# Reading side chains at a pyruvate kinase interface

A phenylalanine sits one place from the end of the target chain, its aromatic ring just beyond a helix that mixes charged and oily residues. The target is pyruvate kinase from Bacillota, or possibly one domain of it, and the binder is an 84-residue, three-helix minibinder. All structures and binding outcomes here come from computation, and none has been measured.

Target sequence: MKGIIDRFEGDLAIVELENDKMININIKKLPSEAKEGSVIIIEDEIITIDKEETKKREEHIKKLLDDIFE

Starting binder sequence: SLRNSRLGQPLMAFFGVARGAMAEIKRALRERRASRRELASWEAQVRELERMVEEIGGDSPVEQRLNQIIAQLKANIEELKALQ

Predicted starting complex, target first:
């Protein structure tokens, strides 16, 4: 199952899942490089970063922002 | 939960509305003309965008950029109203 880290609140990461549900994940369970906007893969309580999808989404958001102004 | 939507569907909805409105307003500025109906519609779209930013929440660089987009739309609408 995939999700996106929306933000951090204290010791919790607030993650939006593919089904639009929100869950809380303890920061201790995340890879150290996890940040807002990271795409994560949750399998059997193991959480990893989907670096390719994370980069793709970051580039898409940047393009959308740039496109509105010019 | 208050900030979760800024990276998903609500953020994409914001961009869709803002991009469409900006394109229409820029066309109207080039033509130096807008109807009262068009101006009212664009002002309503700006209010919708403001609500979306409030629901997205936070004070991140993304939110700041969204507010900059809203400010530019408002400035363009005011310029267009001054031309009428």
């Amino acid at each position: 199952m995939k999700g996106i880290i929306d933000r951090f609140e204290g010791d919790l990461a607030i993650v939006e899942l593919e089904n639009d549900k929100m869950i809380n994940i303890n920061i201790k369970k995340l890879p150290s490089e996890a940040k807002e906007g990271s795409v994560i893969i949750i399998e059997d309580e193991i959480i990893t970063i989907d670096k390719e999808e994370t980069k793709k989404r970051e580039e898409h958001i940047k393009k959308l922002l740039d496109d509105i102004f010019e | 939960s208050l900030r979760n939507s800024r990276l998903g569907q609500p953020l994409m909805a914001f961009f869709g509305v803002a991009r469409g409105a900006m394109a229409e307003i820029k066309r109207a500025l080039r033509e130096r003309r807008a109807s009262r109906r068009e101006l009212a519609s664009w002002e309503a779209q700006v209010r919708e965008l403001e609500r979306m930013v409030e629901e997205i929440g936070g004070d991140s660089p993304v939110e700041q950029r969204l507010n900059q987009i809203i400010a530019q739309l408002k400035a363009n609408i005011e310029e267009l109203k001054a031309l009428q």

Each mutant is compared with the parent, meaning the best design up to that point. Mutations always refer to the binder.

## 1. K26L+I69M

Which is expected to bind more tightly, the K26L+I69M mutant or the parent?

Prediction: The parent, which stays in place.

K26L removes a positive charge from helix 1, while I69M puts a longer, more flexible side chain on helix 3. Neither design can be placed reliably on the target, so contacts cannot explain the loss, and neither mutation can be singled out.

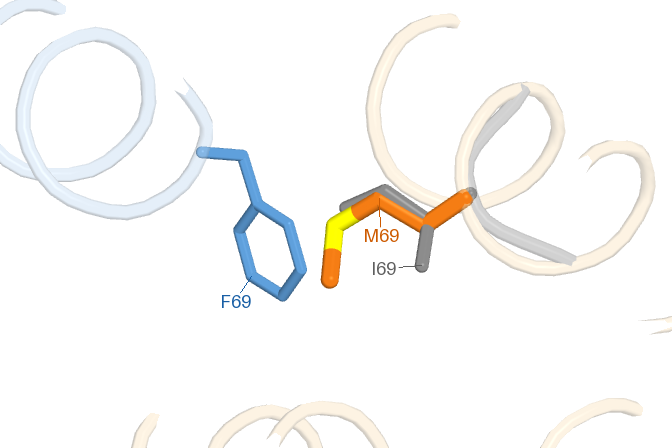
I69M near target Phe69, with the old binder laid onto the new pose, the old side chain in gray, the new in orange and the target residue in blue. In every panel, a dashed line is a polar contact in that particular model; the text counts only contacts that most of the models share.

## 2. N4E

How does predicted affinity change with N4E?

Prediction: It falls, and the mutation is dropped.

A neutral amide in the binder's opening loop becomes a negative charge. Repulsion from this acid-rich target is conceivable, but with no dependable pose for either design, that remains a guess.

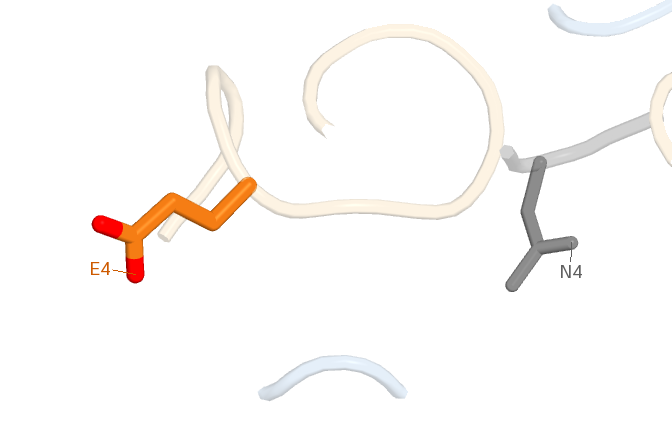
N4E, with the old binder laid onto the new pose and no target residue near enough to draw.

## 3. L7K+F15D

Does L7K+F15D make the binder bind better?

Prediction: No, it is expected to bind worse, so the parent stays.

Two hydrophobic residues on helix 1 become charged. Burying a charge is generally costly, but both poses are uncertain, and the effects of the two mutations cannot be separated.

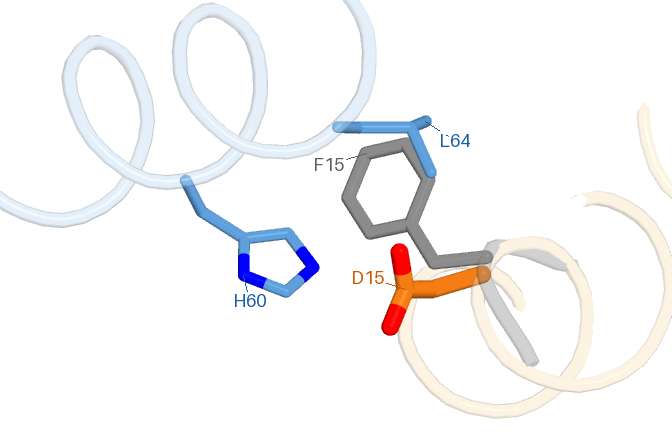
F15D beside target His60 and Leu64, with the old binder laid onto the new pose.

## 4. L7H

True or false: the L7H mutant binds less tightly than the parent?

Prediction: True, modelled binding weakens, and binder Leu7 is kept.

Histidine puts a polar ring where helix 1 had an oily side chain. Both this and the earlier lysine mutant fit a preference for leucine here, though no trustworthy contacts show why.

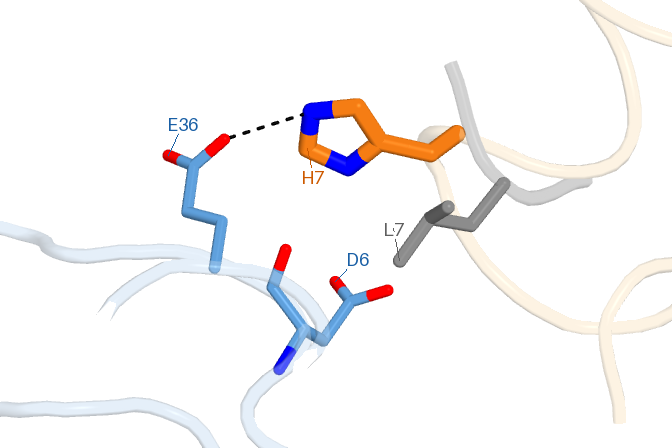
L7H beside target Asp6 and Glu36, with the old binder laid onto the new pose.

## 5. F15I

Between the F15I mutant and the parent, which should hold the target more tightly?

Prediction: The mutant, which becomes the new parent.

With Phe15 on helix 1, the binder has no well-defined placement. With Ile15 it does, and the new side chain rests against target Leu64, Leu65 and Ile68, a hydrophobic patch on the target's helix. Compact, branched isoleucine plausibly fits this patch better than a broad ring, while supplying the oily surface that aspartate lacks.

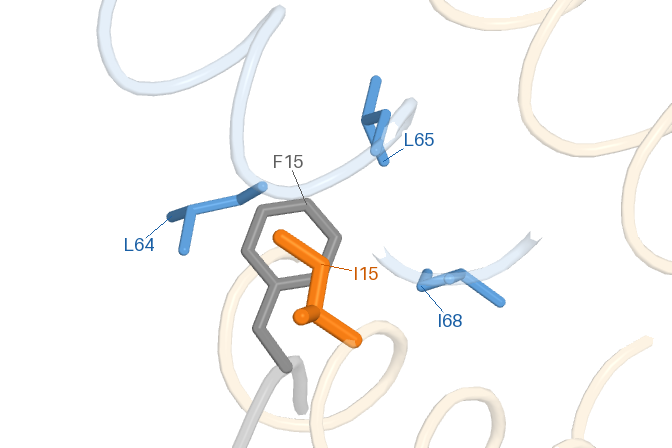
F15I with target Leu64, Leu65 and Ile68.

## 6. P10R

What does P10R do to predicted affinity?

Prediction: It rises sharply, and P10R is carried forward.

Binder Pro10, in helix 1, makes no lasting contact, whereas Arg10 forms a salt bridge with Asp6 on a target strand. The pose also shifts. Binder Arg6 gains a backbone hydrogen bond to target Glu16 and lies against target Glu16 and Met22. In exchange, binder Ser5 and the Arg6 backbone lose hydrogen bonds to target Asp6, and Arg6 gives up its salt bridge with target Glu36.

The new charge pair probably helps, and removing proline may also steady the helix.

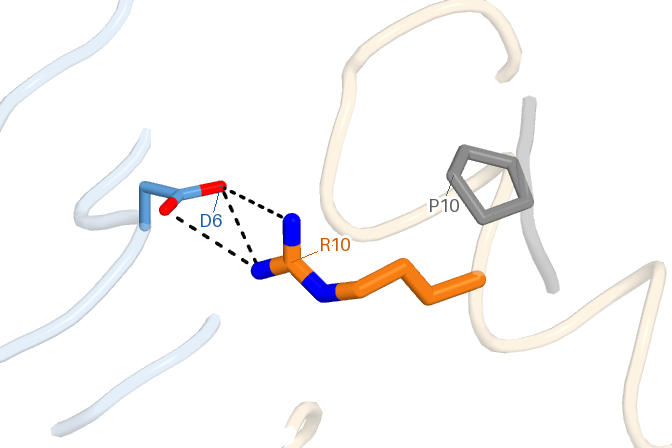
P10R with target Asp6.

## 7. E63V

Does E63V improve binding?

Prediction: No, computed binding stays about the same, and the parent is retained.

Neither glutamate nor valine at this helix 3 position keeps a steady contact with the target. That may be why removing the charge, on its own, matters so little.

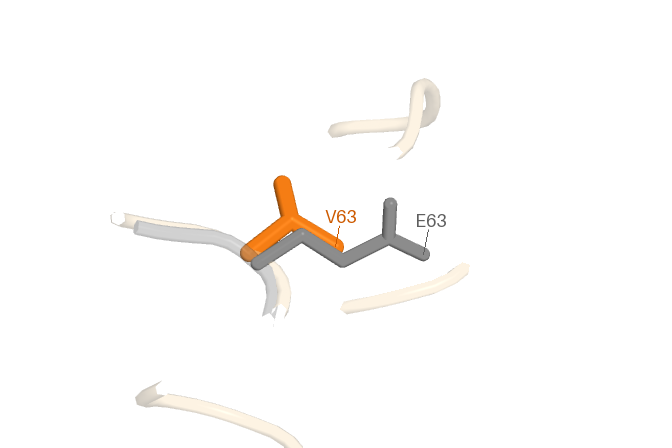
E63V, with no target residue close enough to draw.

## 8. L2Y

True or false: L2Y loosens the binder's hold on the target?

Prediction: False; modelled binding is roughly equal, so L2Y is not kept.

In the opening loop, binder Leu2 leans on target Ile4. Tyr2 instead lies against target Arg57 and Ile61 and hydrogen-bonds to the Arg57 backbone. It appears to trade one set of contacts for another of similar worth.

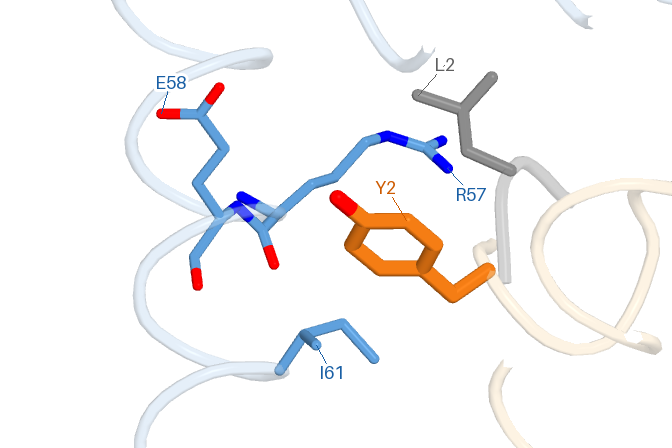
L2Y with target Arg57, Glu58 and Ile61, the old binder laid onto the new pose.

## 9. K26R+I56R

Which is expected to bind more tightly, K26R+I56R or the parent?

Prediction: The parent, so both mutations are set aside.

On helix 1, binder Lys26 hydrogen-bonds to the backbone of target Phe69 and Glu70. Arg26 bonds to the backbone of target Ile68 and Phe69 and also presses against Phe69. On helix 2, binder Ile56 grazes target Asp6 and Glu36, while Arg56 grazes only Glu36.

Elsewhere, binder Gly58 loses its backbone hydrogen bond to target Glu36, and binder Glu63 comes near that same acid. The lost bond and like-charge repulsion could account for the decline, but neither mutation is tested alone.

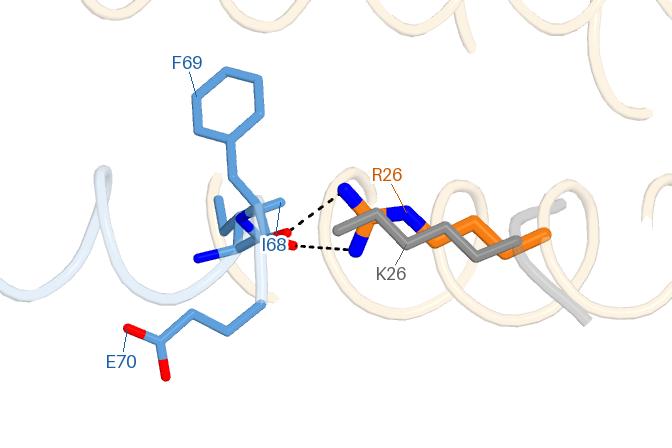
K26R with target Ile68, Phe69 and Glu70.

## 10. R6N+I15L

How does predicted affinity respond to R6N+I15L?

Prediction: It falls steeply, and the parent stands.

In the parent, binder Arg6 forms a salt bridge and a backbone hydrogen bond with target Glu16, rests on target Glu16 and Met22, and bonds to the backbone of target Asp20. Farther along helix 1, binder Ile15 meets target Leu64, Leu65 and Ile68. The mutant has no reliable pose, perhaps because both attachment points are disturbed at once.

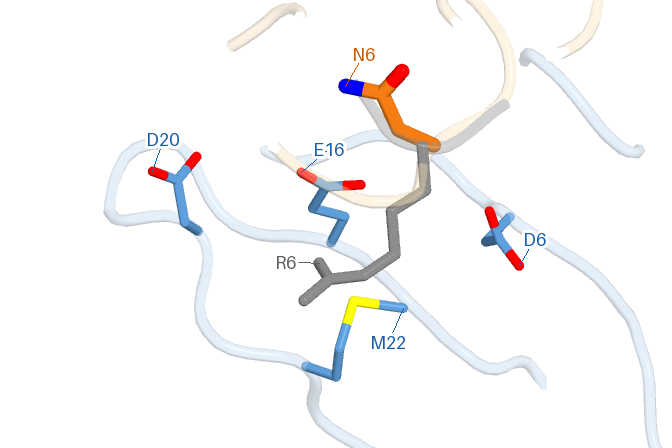
R6N with target Asp6, Glu16, Asp20 and Met22, the mutant laid onto the parent's pose.

## 11. R6N

Does R6N alone make the binder bind better?

Prediction: No, it is computed to bind worse, and binder Arg6 stays.

Binder Asn6 keeps the backbone hydrogen bond to target Glu16, which needs no particular side chain. Short and neutral, it loses the salt bridge, the packing and the bond to target Asp20.

The drop is smaller than with R6N+I15L, suggesting that I15L adds harm of its own. Leucine and isoleucine have the same size but branch differently, so shape seems to matter at binder position 15.

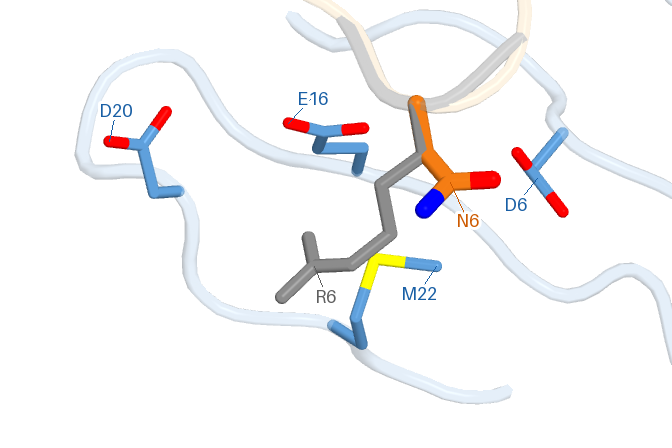
R6N with target Asp6, Glu16, Asp20 and Met22.

## 12. E63V+I69G

True or false: the E63V+I69G mutant binds less tightly than the parent?

Prediction: False; it is expected to bind more tightly, and both mutations carry forward.

On helix 3, binder Ile69 sits against target Leu65, Ile68 and Phe69, whereas Gly69 only brushes Phe69. Binder Val63 gains a faint contact with target Glu36 that Glu63 lacked.

Helix 1 picks up packing: binder Ala18 meets target Phe69, and binder Arg19 meets target Ile68. Binder Lys26 now bonds to the target backbone at Ile68 instead of Phe69 and Glu70, while binder Gly58 loses its bond to target Glu36.

Because E63V alone changes little in this same parent, I69G is the likelier cause, although the two may cooperate. Removing a side chain may give the target's ring room to settle against helix 1.

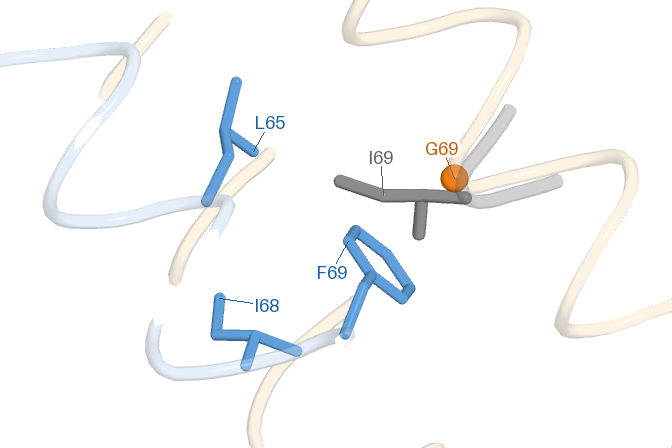
I69G with target Leu65, Ile68 and Phe69.

## 13. D59T

Which should bind more tightly, the D59T mutant or the parent?

Prediction: Neither; they look equivalent, and the parent remains.

Binder Asp59, in a loop, lies near the like-charged target Glu36. Neutral Thr59 just skims target Lys35 and Glu36, and binder Gln72 gains a hydrogen bond to the backbone of target Glu70. Any relief from repulsion may be offset by weaker attraction to target Lys35.

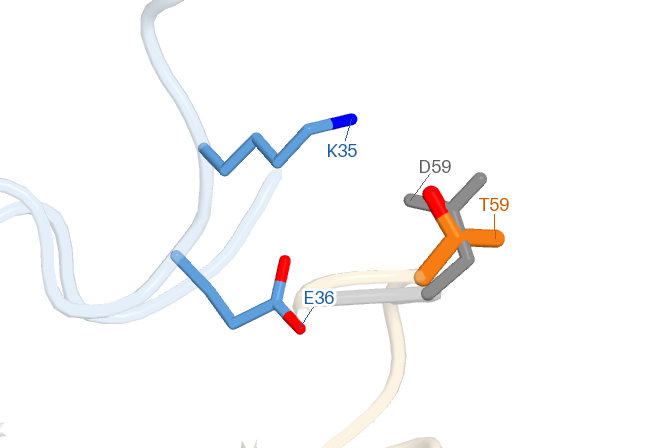
D59T with target Lys35 and Glu36.

## 14. G69K

What happens to predicted affinity with G69K?

Prediction: It drops a long way, so binder Gly69 is kept.

Glycine makes only glancing contact with target Phe69, yet with lysine the binder can no longer be placed with confidence. A long, charged side chain probably crowds the space the ring occupies. This fits the results with isoleucine and methionine here, though those comparisons include second mutations.

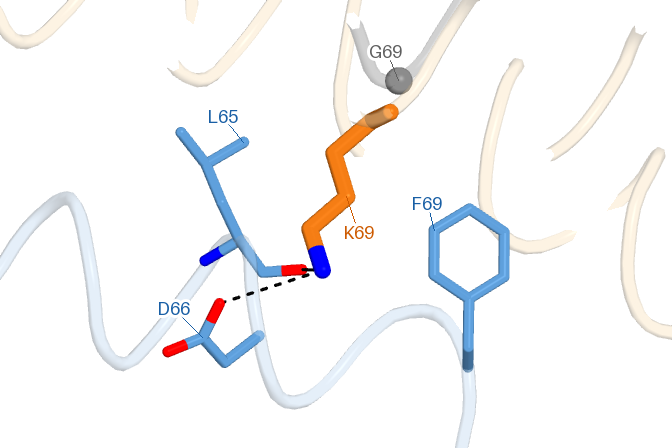
G69K with target Leu65, Asp66 and Phe69.

## 15. R37E

Does R37E strengthen binding?

Prediction: No, modelled binding is about the same, and the mutation is not adopted.

Neither Arg37 nor Glu37, on binder helix 2, holds a contact with the target, which may be why the charge reversal is tolerated. Binder Leu2 moves from target Lys2, Gly3 and Ile4 to target Ile61, with no evident net effect.

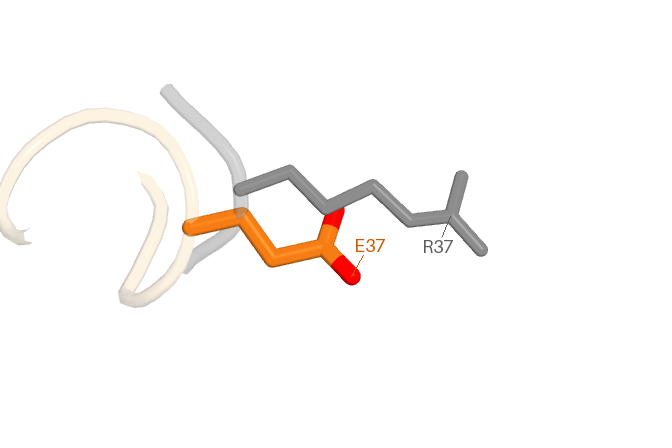
R37E, with no target residue within drawing range.

## 16. R3N+P61Q

True or false: the R3N+P61Q mutant binds less tightly than the parent?

Prediction: False; computed binding is tighter, and both mutations are kept.

In the opening loop, binder Arg3 and Asn3 alike scarcely reach target Arg57. On helix 3, binder Pro61 lightly touches target Glu58 and Lys62, whereas Gln61 hydrogen-bonds to Lys62. Glutamine's amide suits a lysine partner, making this bond a plausible reason, but neither mutation is isolated.

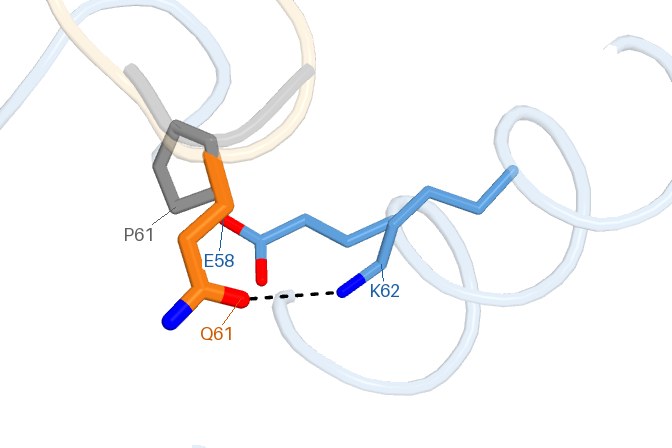
P61Q with target Glu58 and Lys62.

## What this target wants from a binder

The best design overall carries R3N+P10R+F15I+P61Q+E63V+I69G. It is predicted to bind far better than the start, with a confidently modelled interface.

Final sequence: SLNNSRLGQRLMAFIGVARGAMAEIKRALRERRASRRELASWEAQVRELERMVEEIGGDSQVVQRLNQGIAQLKANIEELKALQ

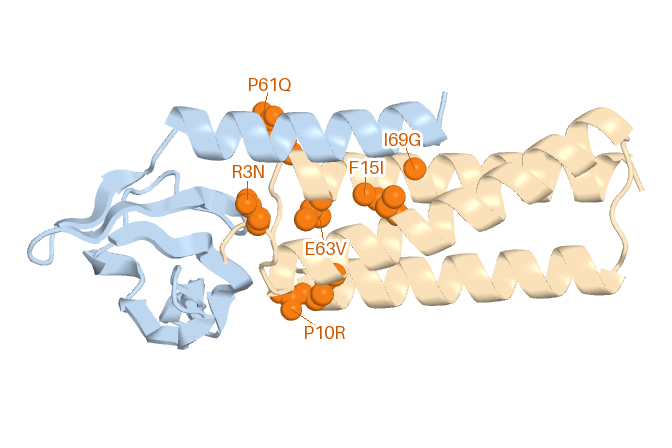
The final complex, with the target in pale blue, the binder in pale orange and side chains that differ from the start as orange spheres.

The predictions favor a fitted hydrophobic surface over target Ile61, Leu64, Leu65, Ile68 and Phe69. Binder Ile15 is central, supported by Leu11, Met12, Phe14, Ala18 and Met22 on helix 1 and Leu66 and Leu73 on helix 3. Glycine fares best among the residues tried at binder position 69, apparently by leaving room for target Phe69.

Around that patch, they favor long, positive side chains facing acids: binder Arg10 with target Asp6, and binder Arg6 with target Glu16. The final model also pairs binder Arg65 with target Asp66, binder Gln61 with target Lys62, and binder Lys26 with the target backbone, though their separate contributions are untested.

On the binder, the predictions argue against shortening Arg6, restoring proline at position 10, making position 7 polar, or putting bulk at position 69. At position 15 they favor isoleucine's particular shape, since being hydrophobic does not appear to be enough.